Engineer: The target is an IDEAL domain-containing protein from Bacillaceae.

Target sequence: MNKPFPFYSEQTNQSFLQADMTKEERDAQLVVDKSILLFQKNRLMKLIDQSLENRNQKEFEQLTAQYNQLLQQYLHVANL

Starting binder: MSEEEEEEELLEEIIAVVLPAAGALKKFKKRAKKRGRGSSDKALRRIMNRFMRPLREVTDEGIEVVEAIFDAILQ

Folding the sequences together gives this model.
């Protein structure tokens, strides 16, 4: 673990530059991140359902681990 | 389900999430334009690339459709 959980913005030190610019960029990034989460979440849920239909337990366990990892990566938008 | 039907279903799912993302980028572009900021094009491209990256991992053929949607909406 050489890298801590990254803050969502690489430019957190930029808050002193342009508050309006940063706010609008943050708002757009949050919507985009929410869309990525929803797409990947729905796709994983479908693949998980397919693994259950196929009775493939190894695939099921791999997909649910990916699902949980996805939710952790996108915690910053999960409640929006 | 045939391979063609699976690709069409995936494309439909991609379009369903692309539209809200494109709308958010259109809002961002519109608000940045009111301030006359040329650097907003850099930020727009960065946010769009962040969105496109996971899509490219699941489809190559659908990316052209998604880029066409962004071009149409972000005119």
């Amino acid at each position: 673990m050489n890298k801590p959980f990254p803050f969502y913005s690489e430019q957190t030190n930029q808050s002193f530059l342009q508050a309006d610019m940063t706010k609008e960029e943050r708002d757009a990034q949050l919507v985009v991140d929410k869309s990525i989460l929803l797409f990947q979440k729905n796709r994983l849920m479908k693949l998980i359902d397919q693994s259950l239909e196929n009775r493939n337990q190894k695939e099921f366990e791999q997909l649910t681990a990916q699902y949980n990892q996805l939710l952790q990566q996108y915690l910053h938008v999960a409640n929006l | 389900m045939s391979e063609e039907e699976e690709e069409e279903e995936l494309l439909e799912e991609i379009i369903a999430v692309v539209l809200p993302a494109a709308g958010a980028l259109k809002k961002f572009k519109k608000r940045a334009k009111k301030r006359g900021r040329g650097s907003s094009d850099k930020a727009l491209r960065r946010i769009m690339n962040r969105f496109m990256r996971p899509l490219r991992e699941v489809t190559d053929e659908g990316i052209e459709v998604v880029e066409a949607i962004f071009d149409a909406i972000l005119q």

Analyst: All structures and outcomes here are computed predictions, assessed at the binding interface, rather than measurements.

Engineer: The first round makes the binder substitutions E13D and I47L. What happens?

Analyst: The pair ranks far higher than the start and becomes the running best. On the binder's first helix, the shorter D13 keeps the salt bridge to target K46 and now lies against target F39. On the second helix, L47 meets target Q29, where I47 met target V32. Both substitutions preserve the side chain's chemistry, which suggests a better fit of shape, but neither can be credited alone.

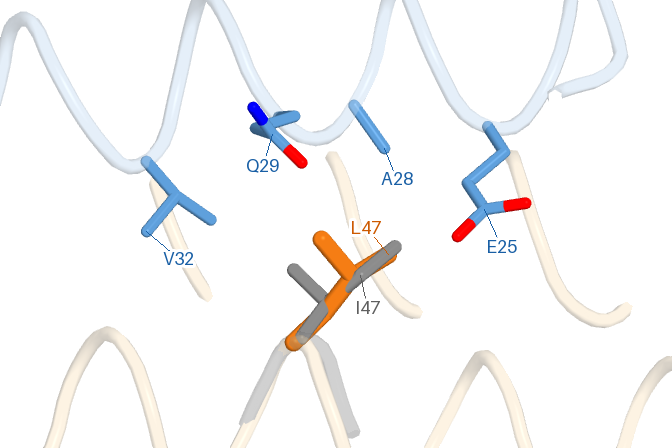
I47L, with the old side chain gray, the new one orange, and target E25, A28, Q29 and V32 blue. The close-ups each come from a single predicted structure, whose polar contacts are dashed; the discussion ignores those that don't recur across predictions.

Engineer: What about D13N, A43H and L55Y?

Analyst: They are expected to hurt badly. The variant cannot be placed reliably on the target, so its contacts are unknown. Asparagine removes the charge that paired with target K46, while histidine and tyrosine add bulk where the binder rested on target E25 and F39. Any of these could be responsible.

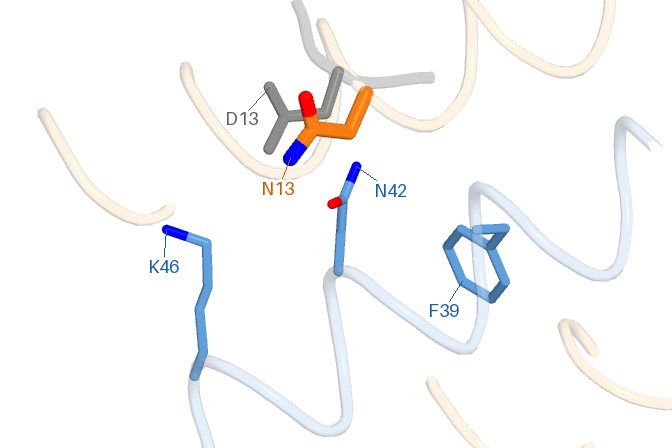
D13N beside target F39, N42 and K46.

Engineer: How do V17Q and F28R fare?

Analyst: They rank far lower, with no dependable bound structure. Binder V17 sat against target S35 and F39, and binder F28 lay across target E24, E25 and A28. Arginine might seem suited to those glutamates, but their side chains also offer carbon surface for a ring to cover. Losing nonpolar contact at either position is a plausible cause.

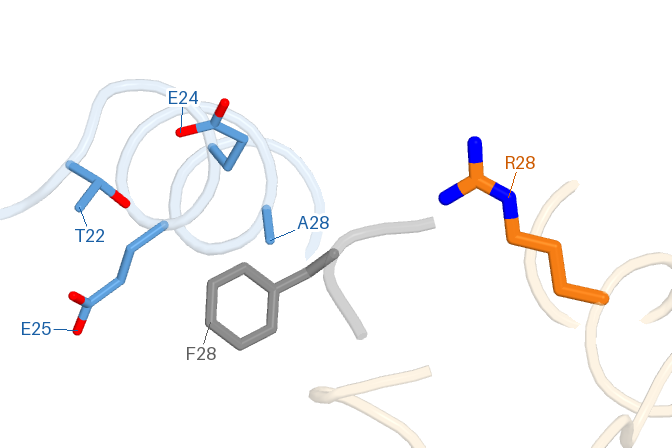
F28R, overlaid on the earlier design's pose, with target T22, E24, E25 and A28.

Engineer: And R35K with L55I?

Analyst: This round is expected to help, and both substitutions carry forward. Binder K35 keeps the salt bridge to target E24 and also nestles against that residue, while I55 stays on target F39, as leucine did. Binder R31 also gains a salt bridge to target D27. The benefit may come from this charged patch, though the substitutions are not tested separately.

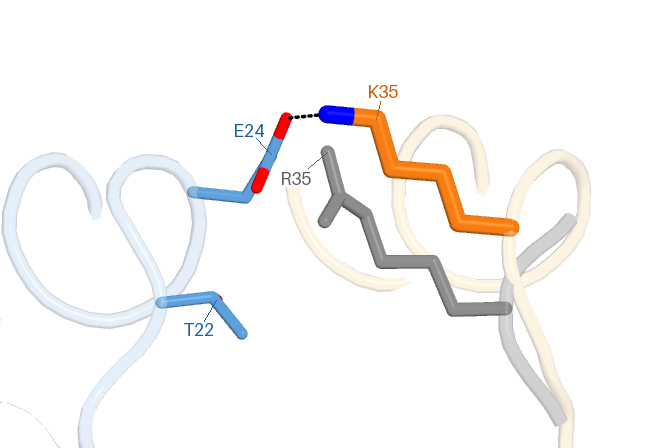
R35K near target T22 and E24.

Engineer: What do L10Q and E57D do?

Analyst: The design ranks lower than the running best. Binder L10 touched target F39, whereas Q10 makes no lasting contact, and position 57 makes none with either side chain. The binder also loses D13's hydrogen bond to target N42, R31's bridge to target D27 and K35's packing against target E24. A polar amide beside an aromatic ring seems the likelier problem.

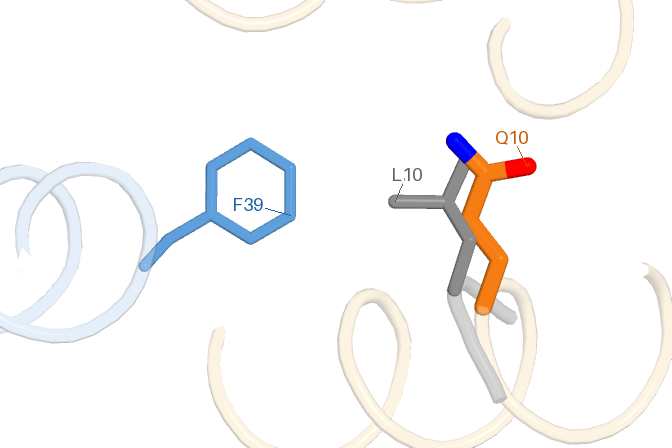
L10Q next to target F39.

Engineer: Suppose L10Q and E57D come with V58T.

Analyst: That is also expected to hurt. Binder Q10 again leaves target F39, D57 only grazes target R43, and D13 loses its hydrogen bond to target N42. Binder V58 reached target F39 and R43, but the more polar threonine keeps only the former. It does not rescue the other two substitutions.

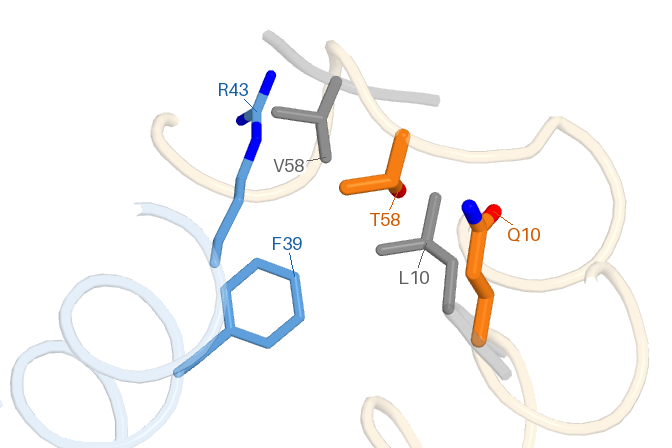
V58T and L10Q with target F39 and R43.

Engineer: What comes of F28K, R46M and R50W?

Analyst: They rank far lower, and the prediction settles on no trustworthy arrangement. The ring that covered target E24, E25 and A28 is gone. So are binder R46, which paired with target E25 and hydrogen-bonded to target Q29, and binder R50, which paired with target D33. Neutral replacements cannot make those salt bridges, which may contribute.

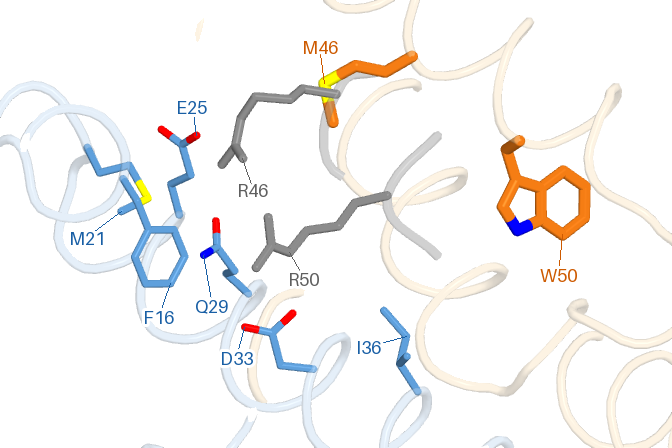
R50W and R46M, overlaid on the earlier design's pose, with target residues including E25, Q29, D33 and I36.

Engineer: How about I14M, V17S and V18A?

Analyst: Together they rank higher and become the running best. Binder M14 and S17 both stay against target F39, although S17 gives up valine's packing and backbone hydrogen bond with target S35. Position 18 has no stable contact either way. Binder A24 now reaches target A28, while binder L25 and P54 lose target V32 and Q40, respectively. Smaller or more flexible side chains may let the helix settle differently, but the contacts do not clearly explain the gain.

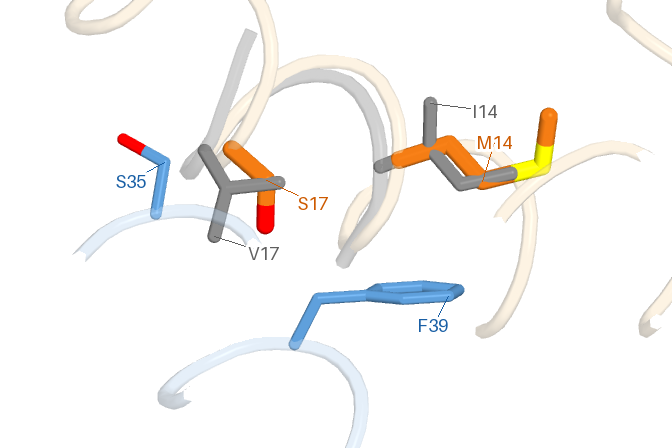
V17S and I14M with target S35 and F39, the old binder overlaid on the new pose.

Engineer: What is the effect of K35S, P54G and G62V?

Analyst: They are expected to hurt. The short, neutral S35 of the binder loses lysine's salt bridge and packing with target E24. Binder G54 trades proline's contact with target I36 for a backbone hydrogen bond to target Q40, and binder V58 slips off target R43. Loop position 62 stays off the interface. The new hydrogen bond may not repay those losses.

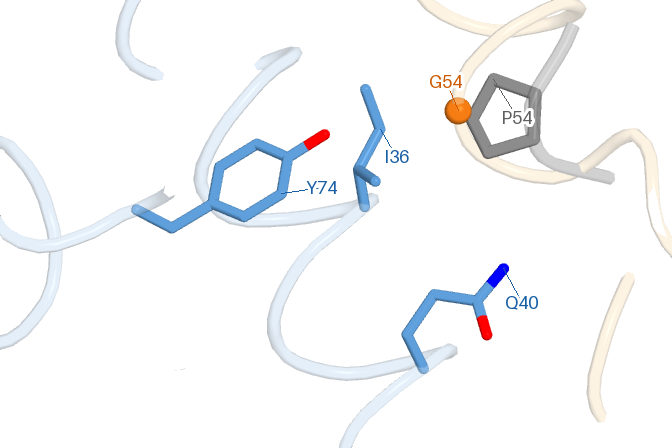
P54G among target I36, Q40 and Y74.

Engineer: And G62V paired with S17A?

Analyst: That ranks lower too. Binder A17 touches target F39 as serine did, and V62 still has no stable target contact. Binder L10 gains target R43, but D13 loses its hydrogen bond to target N42. The contacts explain little here. Since this round and the previous one share G62V, the loop may prefer glycine's flexibility, though that substitution is never isolated.

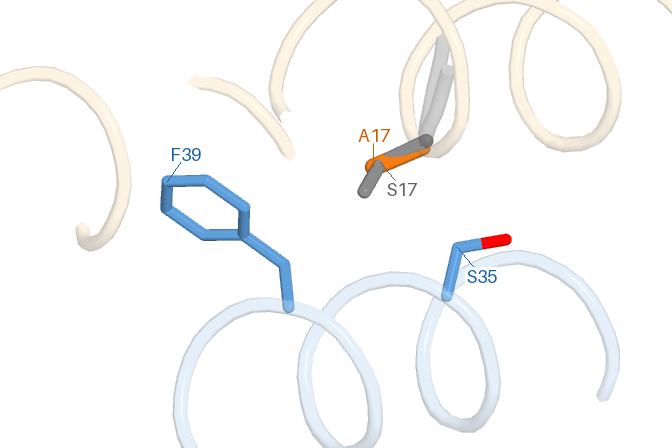
S17A alongside target S35 and F39.

Engineer: Where do E6P, F51Y and P54F land?

Analyst: They rank far lower. Binder F54 spreads over target I36, F39 and Q40, more than proline covered, while Y51 keeps target V32 and I36 but loses target S35. Binder P6 drops a faint contact with target Q50, and the links from binder D13 to target N42 and binder R31 to target D27 disappear. Proline may disturb the first helix, or tyrosine's hydroxyl may suit the nonpolar patch poorly.

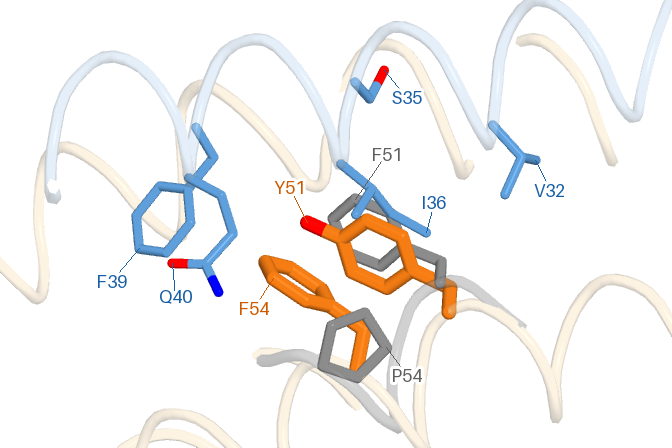
P54F and F51Y with target V32, S35, I36, F39 and Q40.

Engineer: What about K35N and V58D?

Analyst: The ranking is about level, so the running best stays. Binder N35 hydrogen-bonds to target E24 in place of lysine's salt bridge and packing. Binder D58 remains against target R43, adds a salt bridge to it and touches target F5, while binder L10 also reaches target R43. A loss at one end may offset a gain at the other.

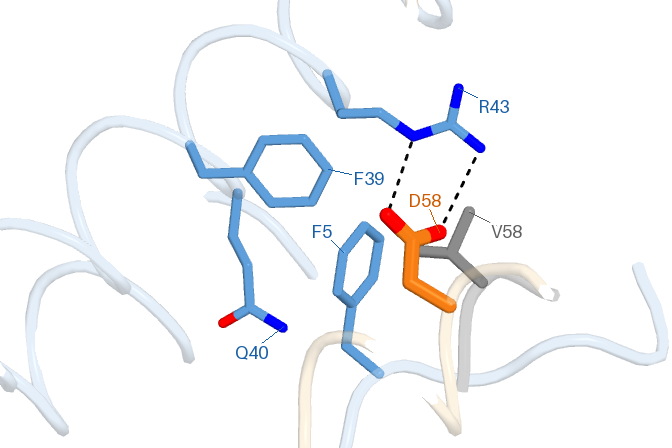
V58D with target F5, F39, Q40 and R43.

Engineer: How does a round of A24I and R50Y turn out?

Analyst: It is expected to hurt greatly, and no credible complex emerges. Binder A24 fitted against target A28 and V31, where isoleucine may be too large. Binder R50 lay along target Q29 and V32 and formed a salt bridge with target D33, which tyrosine cannot replace. Either change could account for the result.

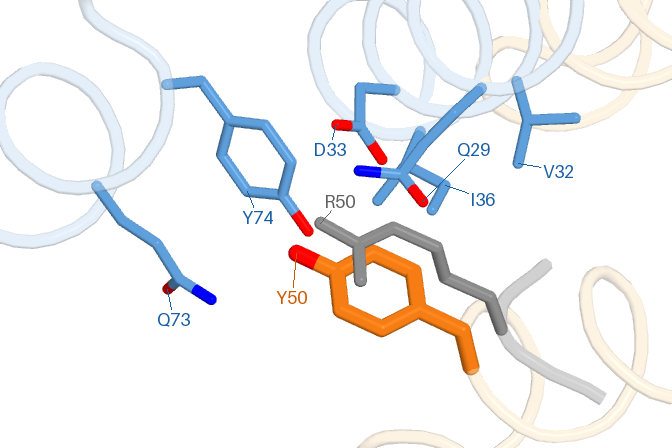
R50Y, overlaid on the earlier design's pose, with target residues including Q29, V32, D33 and I36.

Engineer: What happens with E6L, P20T and S40G?

Analyst: The design ranks higher, and all three join the running best. Binder E6 only skimmed target Q50, whereas L6 rests on target K46, probably using lysine's hydrocarbon stem. Binder T20 sits against target S35, which proline merely brushed, and removing a proline may regularize the helix. Loop position 40 makes no stable contact before or after. Binder S17 shifts from target F39 to target S35, hydrogen-bonding to its backbone, and binder L10 shifts from target F39 to target R43. Binder D13 loses its hydrogen bond to target N42, so that bond appears dispensable.

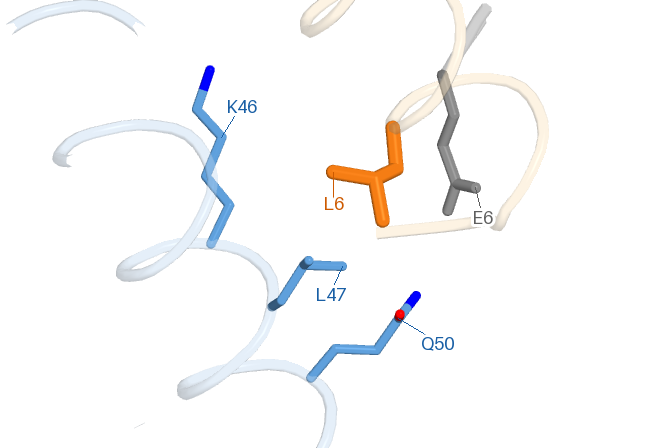
E6L near target K46, L47 and Q50.

Engineer: And A21V, L25F and F51A?

Analyst: These rank far lower. Binder F51 covered target V32 and I36, which alanine scarcely reaches. Binder V21 makes firmer contact with target V32 than alanine did, but F25, like leucine, only grazes it. Despite some gains elsewhere, binder S17 and T20 lose their packing against target S35, and R31 its bridge to target D27. Removing the ring from that hydrophobic patch is the likeliest cause.

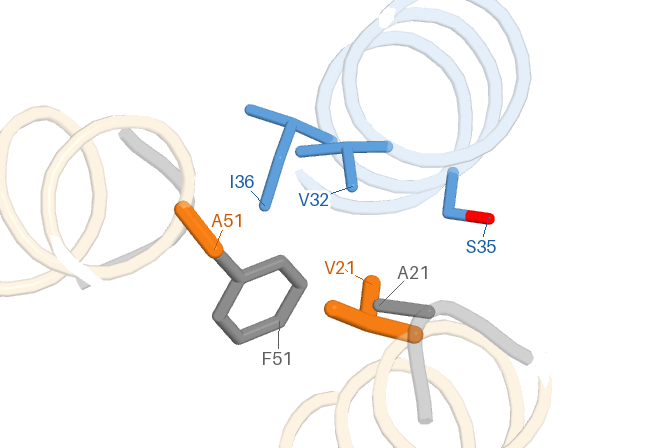
F51A and A21V with target V32, S35 and I36.

Engineer: What do S17L, F28R and L47Q give?

Analyst: They are expected to hurt severely, leaving the binder's placement unresolved. Leucine adds bulk and removes the hydroxyl that bonded to target S35, arginine replaces the ring over target E24, E25 and A28, and glutamine makes the contact with target Q29 more polar. Every round replacing binder F28 fares very poorly, though always alongside other substitutions.

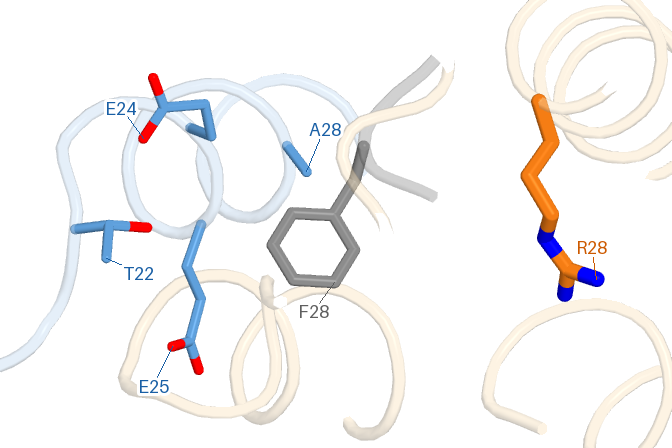
F28R against target T22, E24, E25 and A28, overlaid on the earlier design's pose.

Engineer: Which design is best overall?

Analyst: The one from round fourteen, which ranks far higher than the start and has a confidently predicted interface. It carries E6L, E13D, I14M, V17S, V18A, P20T, R35K, S40G, I47L and L55I.

Final binder: MSEEELEEELLEDMIASALTAAGALKKFKKRAKKKGRGSGDKALRRLMNRFMRPIREVTDEGIEVVEAIFDAILQ

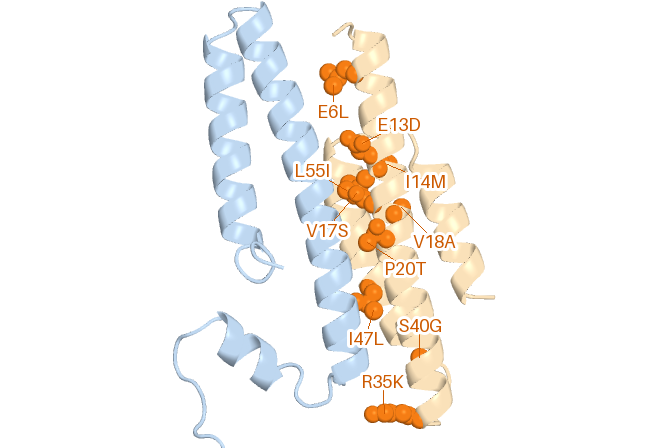
The final complex, with the target pale blue, the binder pale orange and side chains that differ from the start as orange spheres.

Engineer: So what does this target want from a binder?

Analyst: The predictions favor two helices with a largely nonpolar center: binder F51 and P54 over target V32 and I36, and M14 and I55 against target F39. Around it, they favor nonpolar side chains lying along polar target residues: binder L6 on target K46, L10 and V58 on target R43, L47 on target Q29, and F28 across target E24 and E25. Small residues suit the close approaches, with binder A24 at target A28 and V31, and S17 and T20 at target S35.

They also favor complementary charges: acidic binder E9 and D13 for target K46, and basic binder K35, R46, R31 and R50 for target E24, E25, D27 and D33, respectively.

They disfavor designs that replace binder F28, F51 or R50, put glutamine at position 10, or add bulk at 24 or 43. Because the substitutions come in groups, each of these single-position preferences remains an inference.